# Antibody Fv replacements against a DUF465 protein

The target is a DUF465 domain-containing protein from Erythrobacteraceae. The site is mostly helical, with a short loop, and mixes leucine and isoleucine side chains with many charged ones.

Target sequence: MRVAAGSPDRPDHPANREGDEHMVTSHVSALHQKHEGLDRRLRDEMNRPSPDSAIIQLLKKQKLRIKEELAHI

Starting Fv: VH: EVQLVQSGAEVKKPGASVKVSCKASGYTFTDYIMHWVRQAPGQGLEWIGYINPEDGSTTYRRKFQGRVTMTADTSTSTVYMELSSLRSEDTAVYYCARGIDFGRIAAYWGQGTLVTVSS VL: DVQVTQSPSSLSASVGDRVTITCRSSQSLVSGGGYNYLSWYLHKPGKAPQLLIYEASNRQSGVPDRFSGSGSGTDFTLTISSLQPEDFATYYCQQDYSDPLTFGQGTKVEIK

In silico complex, binder last:
């Protein structure tokens, strides 16, 4: 489907499109940062004198969800 | 949008038990731990423990071990804290608080429940 | 148990003042991964505590940028760059490195 139905000329879609691509790139970057943070947190929890299985499972679950979200982009 | 709504104030006698509820909404209930924290009159904040609602696993502060039981009901998105063998020093406002993605950091708090223990 | 101790216990300040509160831990709160497991909360009577700063320096969503945290290991600081009327409250630091989780004794910030 063509988007050009709105305006005859001068569609500002290039700026909107770059904004949309920037938003997607920023989203992917934020997901990578979050995944890296969760991985560090998981390692830190596993290295505590008394690791807590509830926290470990929460961290693993959240990492997996982010990995799955990244795989579907 | 995240909301934690606690049950109302309770007045109890020494030796009794109290069960405080915390109903969660606005997020996936089983994705986050739930803390319980209290504040006695004129005192600072005191952590009691936390529960993982997905599997019901708990971690309690040692001074409460044996007197506290935390449970979760996933069908109602509600966490409960029961404290038994109440004493006057258990008089406090009790808060539930949801952890964040990083585990133990408590970002969202319930309104608090006053529990008064008096004869 | 890990103890965290705040200084001062109270202070008086005026709107617009820069306020600094310190928190000292009995043990290092920095992990091998570089995380500082220290948070700052604001608490007003009759209201729930509000998370301001986590991991020593990360501002929670919705918290104004006049709040900042710094420090590492055993010494941490909360700074309010320009105190506002809604900032008169008690502030708590809290460690989540070692069970049991422990709070500082609190710092009451009062209007002068």
């Amino acid at each position: 489907m063509r988007v050009a139905a709105g305006s005859p000329d001068r569609p500002d879609h290039p700026a909107n499109r770059e904004g949309d691509e920037h938003m997607v790139t920023s989203h992917v970057s934020a997901l990578h940062q979050k995944h890296e943070g969760l991985d560090r947190r998981l390692r830190d929890e596993m290295n505590r004198p008394s690791p807590d299985s509830a926290i470990i499972q929460l961290l693993k679950k959240q990492k997996l969800r982010i990995k799955e979200e990244l795989a579907h982009i | 949008e995240v909301q934690l709504v606690q049950s109302g104030a309770e007045v109890k006698k020494p030796g009794a038990s109290v069960k405080v509820s915390c109903k969660a909404s606005g997020y996936t209930f089983t994705d986050y731990i739930m803390h319980w924290v209290r504040q006695a009159p004129g005192q600072g904040l005191e952590w009691i423990g936390y529960i993982n609602p997905e599997d019901g696993s708990t971690t309690y502060r040692r001074k409460f071990q044996g007197r506290v039981t935390m449970t979760a009901d996933t069908s109602t998105s509600t966490v409960y804290m029961e404290l038994s063998s109440l004493r006057s020093e258990d008089t406090a406002v009790y808060y539930c608080a949801r952890g964040i993605d990083f585990g133990r950091i408590a970002a969202y708090w319930g309104q608090g429940t006053l529990v008064t223990v008096s004869s | 148990d890990v103890q965290v101790t705040q200084s001062p216990s109270s202070l008086s300040a005026s709107v617009g003042d820069r306020v600094t509160i310190t928190c000292r831990s009995s043990q290092s709160l920095v992990s091998g991964g570089g995380y500082n497991y220290l948070s700052w909360y604001l608490h007003k009577p009759g209201k729930a505590p509000q998370l301001l700063i986590y991991e020593a320096s990360n501002r929670q969503s919705g918290v104004p940028d006049r709040f900042s945290g710094s420090g590492s290991g055993t010494d941490f600081t909360l700074t309010i760059s320009s105190l506002q009327p809604e900032d008169f409250a008690t502030y708590y630091c809290q460690q989540d490195y070692s069970d049991p989780l422990t709070f500082g004794q609190g710092t009451k910030v009062e209007i002068k």

All structures here are computed rather than measured, so every effect on binding is a prediction. Binder residues carry VH or VL and are numbered sequentially along each chain; unlabelled residues belong to the target.

## VH I105D and VL G33N

In the starting design, VH Ile105 grazes Arg41 and VL Gly33 grazes Asp44. The candidate replacing them ranks lower and has no reliable pose, leaving the cause unclear.

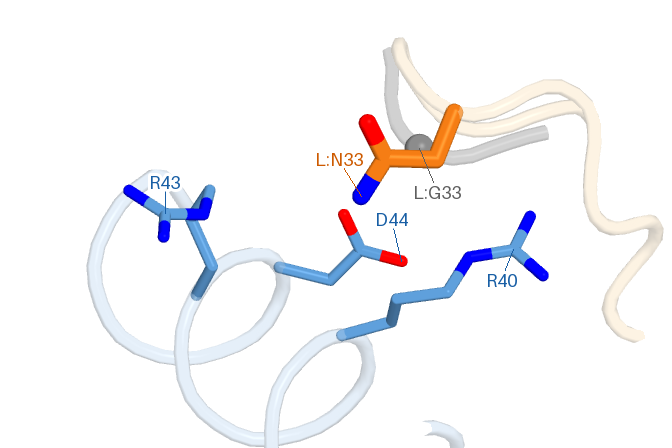
VL G33N laid onto the earlier pose near Arg40, Arg43 and Asp44, with the old residue gray, the new orange and the target blue. Each close-up shows one of several predicted models, with close polar atoms joined by dashes; the discussion ignores those that don't recur across predictions.

## VH D101M and VL Y35N

VH Asp101 forms a salt bridge with Lys34, and VL Tyr35 rests against Arg40. The ranking hardly moves, so neither replacement is kept. VH Met101 lies against Gln62 and VL Asn35 hydrogen-bonds to Asp44, perhaps offsetting the lost contacts.

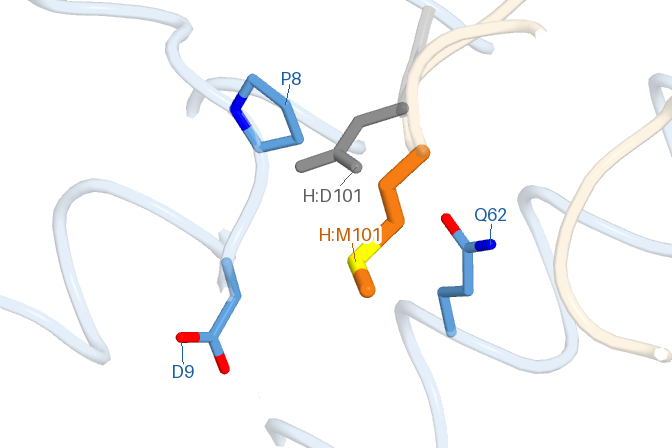
VH D101M near Pro8, Asp9 and Gln62, with the old binder laid onto the new pose.

## VL S31K and VL G33Y

Both small residues face Asp44: VL Ser31 hydrogen-bonds to it, while VL Gly33 just reaches it. Enlarging them is expected to hurt. No dependable pose emerges, though crowding is one possible cause.

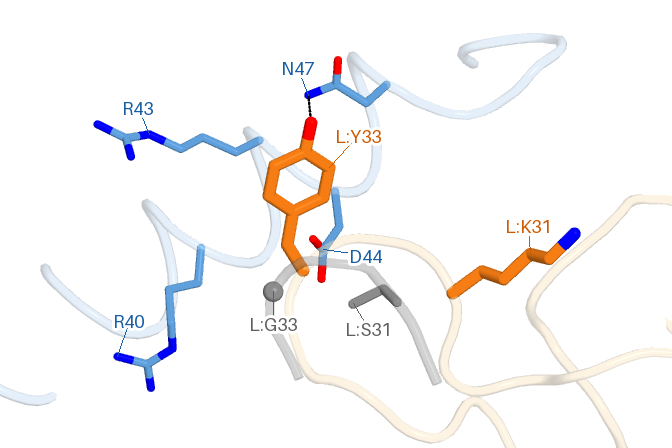
VL S31K and G33Y beside Arg40, Arg43, Asp44 and Asn47.

## VH Y50S and VH G103L

VH Tyr50 hydrogen-bonds to Asp52 and packs against it and Ile55; VH Gly103 has no steady partner. This candidate ranks about level and is set aside. VH Ser50 loses the tyrosine's contacts, and VH Leu103 only brushes Arg41 and Ile55. New packing elsewhere, including VH Phe102 against Leu59, may compensate.

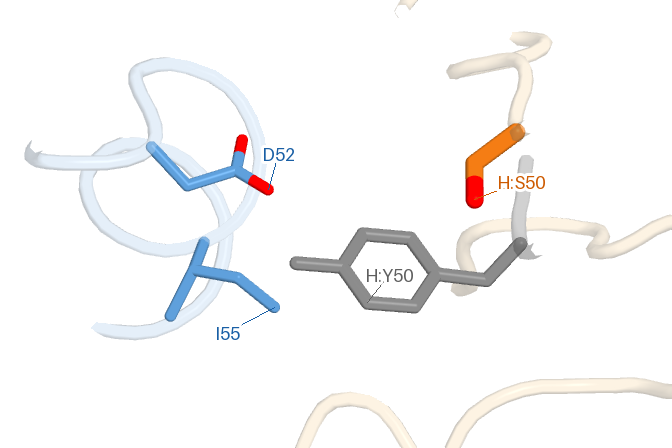
VH Y50S beside Asp52 and Ile55.

## VH Y32P and VH R104A

VH Tyr32 lightly touches Leu58 and Gln62. VH Arg104 pairs with Glu45 and lies against Ile55 and the like-charged Arg48. The modelled interface deteriorates, and the binder's placement becomes uncertain. Alanine cannot keep the salt bridge and proline may distort CDR-H1, so either could be responsible.

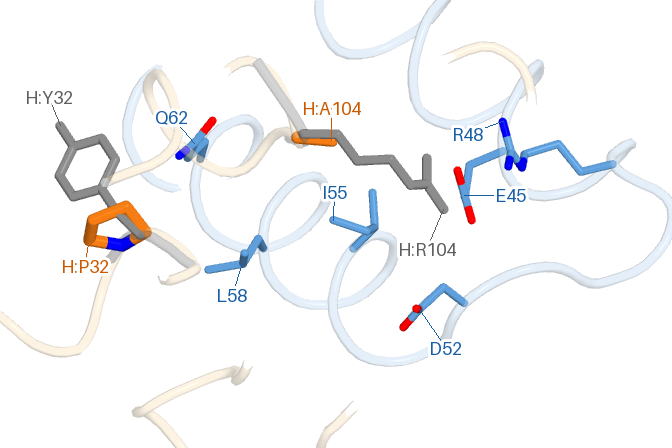
VH Y32P and R104A laid onto the earlier pose near Glu45, Arg48, Leu58 and Gln62.

## VH D101R and VH F102Y

These replacements reverse the charge of VH Asp101, the partner of Lys34, and add a hydroxyl to VH Phe102, which contacts Leu38 and Arg41. The pair ranks lower, without a trustworthy pose. Arginine may be unwelcome so near Lys34.

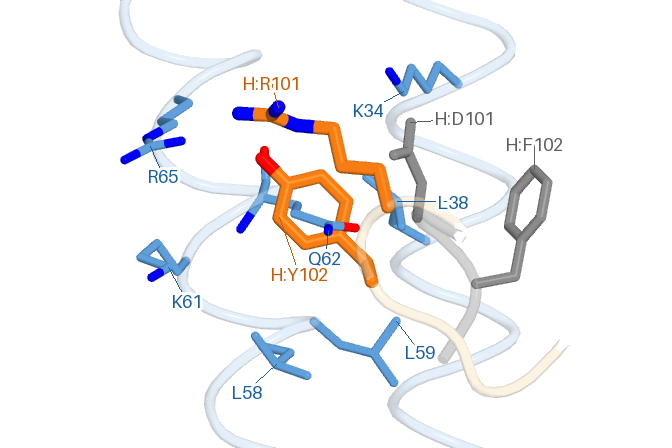
VH D101R and F102Y laid onto the earlier pose near Lys34, Leu38 and Gln62.

## VH D31Q and VH F102R

VH Asp31 forms salt bridges with Lys61 and Arg65 and a backbone hydrogen bond with Gln62; VH Phe102 meets Leu38 and Arg41. Replacing both is expected to hurt. The pose is unresolved, but removing an acid and adding a base plausibly suits this positive surface poorly.

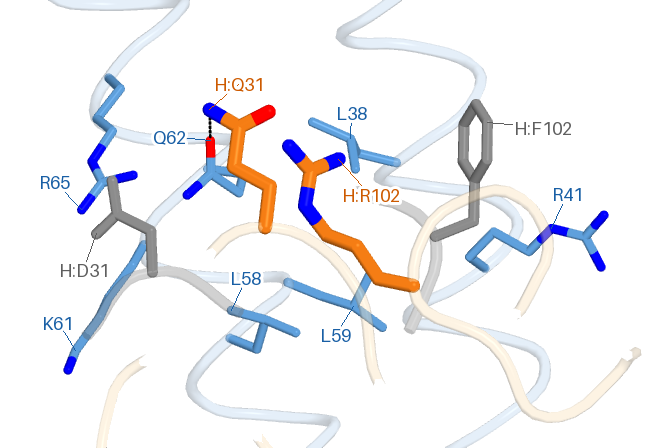
VH D31Q and F102R near Leu38, Arg41, Lys61 and Arg65.

## VH I33V and VH R104K

Both replacements are conservative, shortening VH Ile33 against Ile55 and Leu58 and keeping the charge of VH Arg104 opposite Glu45. The modelled interface deteriorates, with no clear placement. Reach and shape may matter here as well as chemical class.

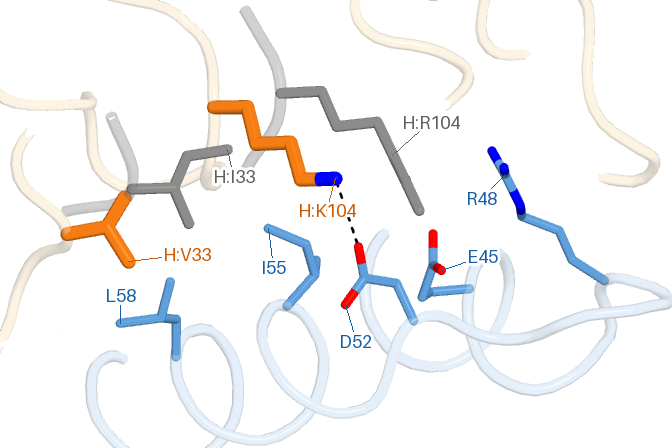
VH I33V and R104K near Glu45, Arg48, Ile55 and Leu58.

## VH Y50F and VH R104Y

VH Tyr50 gives up the hydroxyl that bonds to Asp52, and VH Arg104 the charge that pairs with Glu45. The candidate ranks lower and cannot be placed reliably. Since an earlier candidate tolerated losing VH Tyr50, the arginine's loss is the likelier cause.

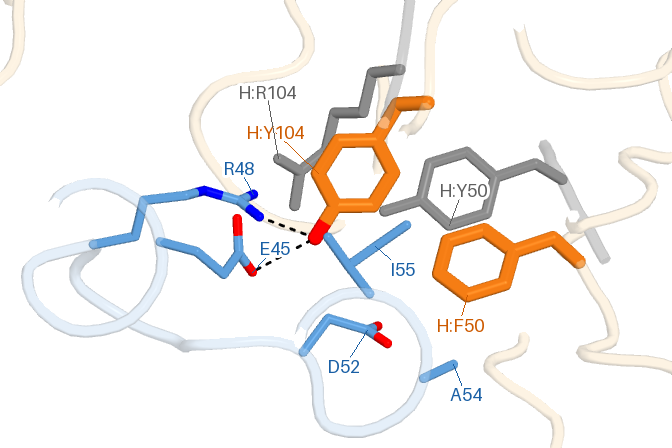
VH Y50F and R104Y near Glu45, Arg48, Asp52 and Ile55.

## VH N52L and VH D101E

VH Asn52 sits against Ala54, while VH Asp101 pairs with Lys34. The modelled interface improves, and this becomes the working design. VH Leu52 spreads across Ala54, Ile55 and Leu58, and VH Glu101 keeps the salt bridge. Better coverage of the hydrophobic patch may outweigh VH Asp31 losing Lys61 and VH Ile33 losing Leu58, although neither replacement is tested alone.

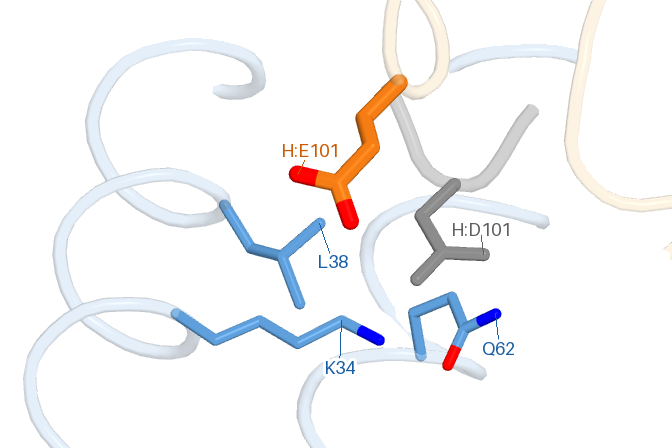
VH D101E beside Lys34, Leu38 and Gln62.

## VH R104I and VL D96E

VH Arg104 bridges to Glu45 and leans on Arg48, with which VL Asp96 makes a backbone hydrogen bond. This candidate ranks far lower and yields no credible pose. Isoleucine cannot pair with Glu45, and the longer acid may also fit poorly.

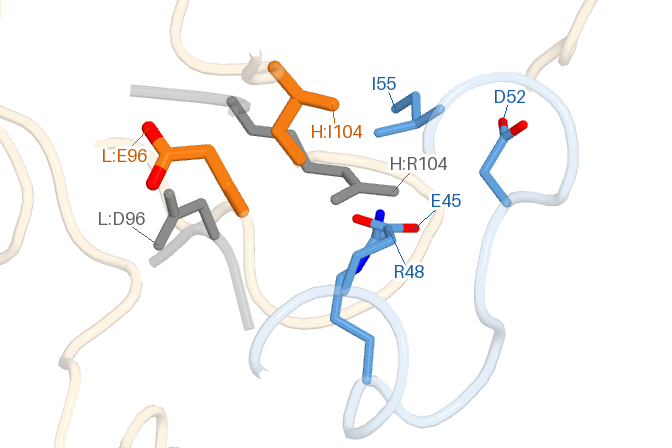
VH R104I and VL D96E near Glu45, Arg48, Asp52 and Ile55.

## VH E101Y and VH F102G

In the working design, VH Glu101 pairs with Lys34, and VH Phe102 contacts Leu38, Leu58, Leu59 and Gln62. The replacements are expected to help, and both carry forward. VH Tyr101 packs against Leu38 and Gln62 and hydrogen-bonds to the latter, while VH Gly102 makes only glancing contacts. The aromatic ring effectively moves one position along CDR-H3, with glycine possibly giving it room.

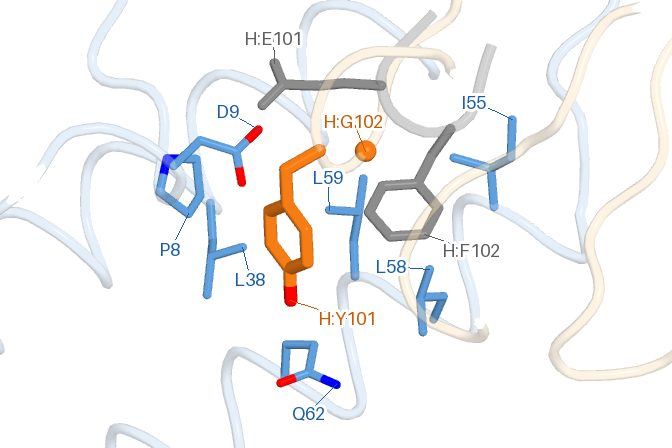
VH E101Y and F102G near Leu38, Leu58, Leu59 and Gln62.

## VH E54D and VL Y35S

VH Glu54 touches Leu58 and forms a salt bridge with Lys61; VL Tyr35 lies against Arg40. The candidate ranks higher and becomes the working design. VH Asp54 keeps both contacts, VL Ser35 hydrogen-bonds to Asp44, and VH Leu52 regains a lapsed contact with Ile55. The new bond may contribute, but VL Asn35 also bonded to Asp44 in a candidate with no net gain.

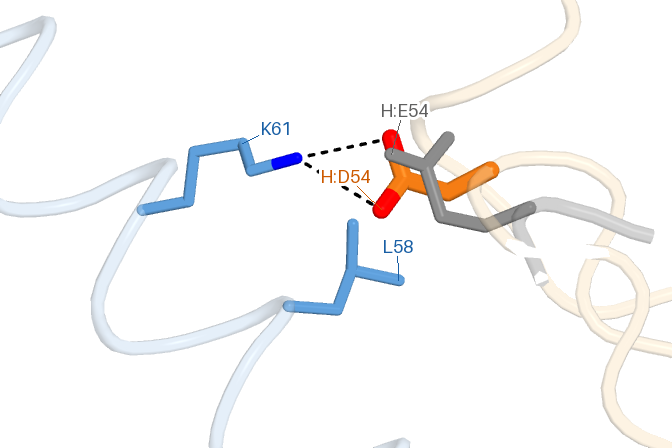
VH E54D beside Leu58 and Lys61.

## VH L52G and VH I100M

VH Leu52 covers Ala54 and Ile55, and VH Ile100 rests against Arg41. The modelled interface deteriorates sharply. Neither new residue holds a steady contact, and VH Asp54 leaves Leu58. Polar contacts gained elsewhere apparently cannot make up for the lost packing.

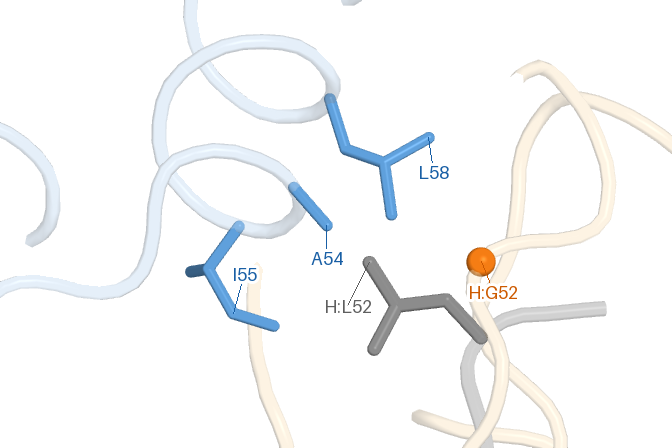
VH L52G beside Ala54, Ile55 and Leu58.

## VH G102H and VL Y97W

VH Gly102 skims Leu38, Arg41, Leu59 and Gln62, while VL Tyr97 sits on Pro49. With larger residues at both positions, the candidate ranks lower. VH His102 packs against Leu38, Leu59 and Gln62, and VL Trp97 spans Asn47 to Pro49. However, VH Tyr101 loses its packing with Leu38 and Gln62, and VH Ile100 with Arg41, suggesting that histidine displaces its neighbours.

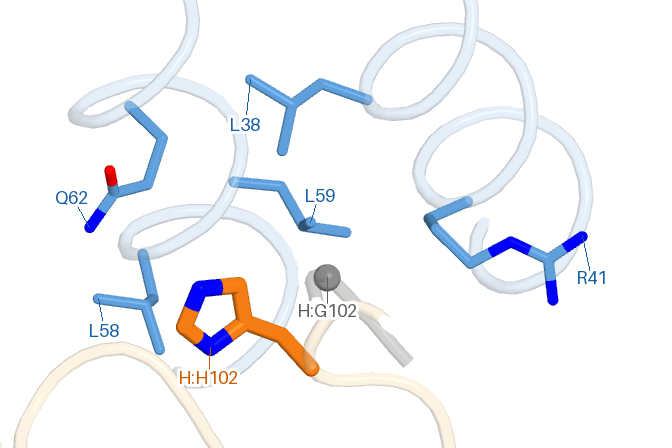
VH G102H near Leu38, Arg41, Leu59 and Gln62.

## VH G103A and VL Y37L

VH Gly103 scarcely reaches Arg41. VL Tyr37 hydrogen-bonds to the Asp44 backbone and packs against Asp44 and Arg48. These replacements are expected to hurt. VH Ala103 gains packing with Arg41, but VL Leu37 only brushes the tyrosine's partners and cannot make its bond, probably the greater loss.

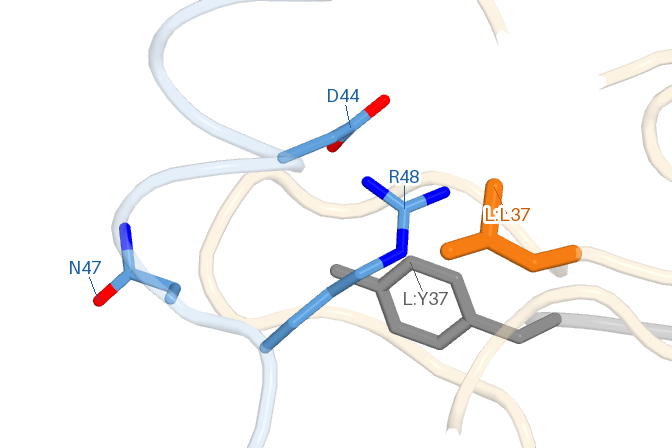
VL Y37L beside Asp44, Asn47 and Arg48.

## VL S35I and VL D96E

VL Ser35 hydrogen-bonds to Asp44, and VL Asp96 now holds Arg48 through a salt bridge and a backbone hydrogen bond. The candidate ranks far lower. The pose shifts, VL Ile35 lacks the bond to Asp44, and VL Glu96 keeps only the backbone bond. Both candidates containing VL Glu96 fare very badly, suggesting that acid length matters, though neither isolates it.

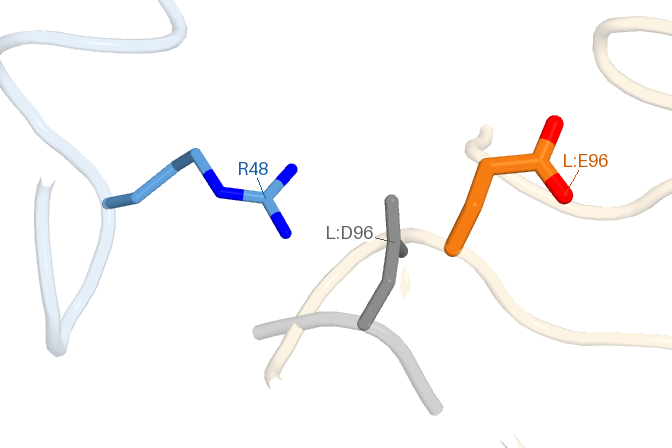
VL D96E beside Arg48.

## VH Y101W and VH R104K

VH Tyr101 lies against Lys34, Leu38 and Gln62; VH Arg104 pairs with Glu45 and packs against Arg48 and Ile55. The modelled interface deteriorates greatly, and the pose moves. VH Trp101 retains the packing and adds hydrogen bonds, whereas VH Lys104 loses its salt bridge and packing but stays near the positive Arg48. Lysine is the likelier cause, though the bulkier ring could contribute.

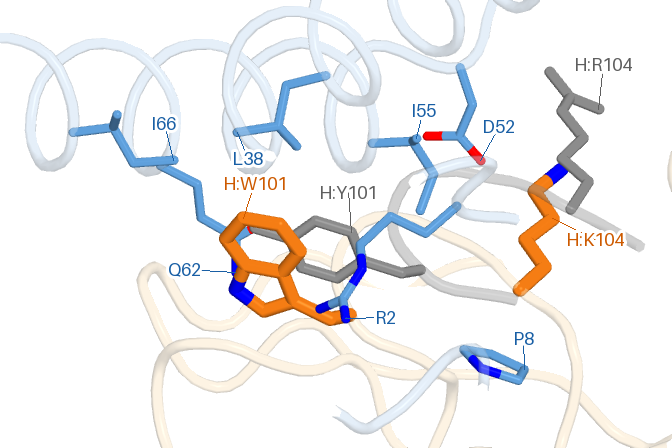
VH Y101W and R104K near Leu38, Asp52, Ile55 and Gln62.

## Final design: VH N52L, E54D, D101Y, F102G and VL Y35S

The best design is the one completed by VH E54D and VL Y35S. It ranks far higher than the start, and its interface is predicted with moderate confidence.

Final Fv: VH: EVQLVQSGAEVKKPGASVKVSCKASGYTFTDYIMHWVRQAPGQGLEWIGYILPDDGSTTYRRKFQGRVTMTADTSTSTVYMELSSLRSEDTAVYYCARGIYGGRIAAYWGQGTLVTVSS VL: DVQVTQSPSSLSASVGDRVTITCRSSQSLVSGGGSNYLSWYLHKPGKAPQLLIYEASNRQSGVPDRFSGSGSGTDFTLTISSLQPEDFATYYCQQDYSDPLTFGQGTKVEIK

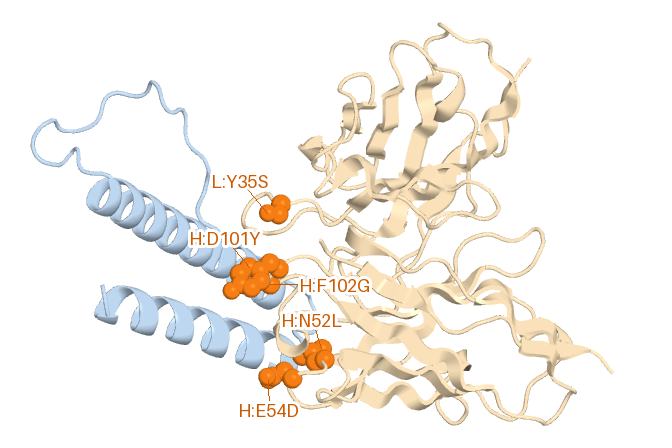
The final complex, with the target pale blue, the binder pale orange and side chains that differ from the start as orange spheres.

## What the predictions favor

Replacements come in pairs, so preferences at single positions are inferences. The predictions favor hydrophobic cover over Ala54 and Ile55 from VH Leu52, supported by VH Ile33. They also favor tyrosine at VH 101 against Lys34, Leu38 and Gln62, flanked by VH Ile100 on Arg41 and a small VH Gly102.

Around this packing, the favored charges are arginine at VH 104 for Glu45 and acids for the target's bases: VH Asp31 for Arg65, VH Asp54 for Lys61, VL Glu55 for Arg41 and VL Asp96 for Arg48. Asp44 is served by the hydrogen-bond donors VL Ser35 and VL Tyr37.

The models argue against replacing VH Arg104, even with lysine, lengthening VL Asp96, or stripping the packing from VH 52 or VL 37. They also disfavor positive charge at VH 101 or VH 102, and bulk at VH 102 once VH Tyr101 is in place.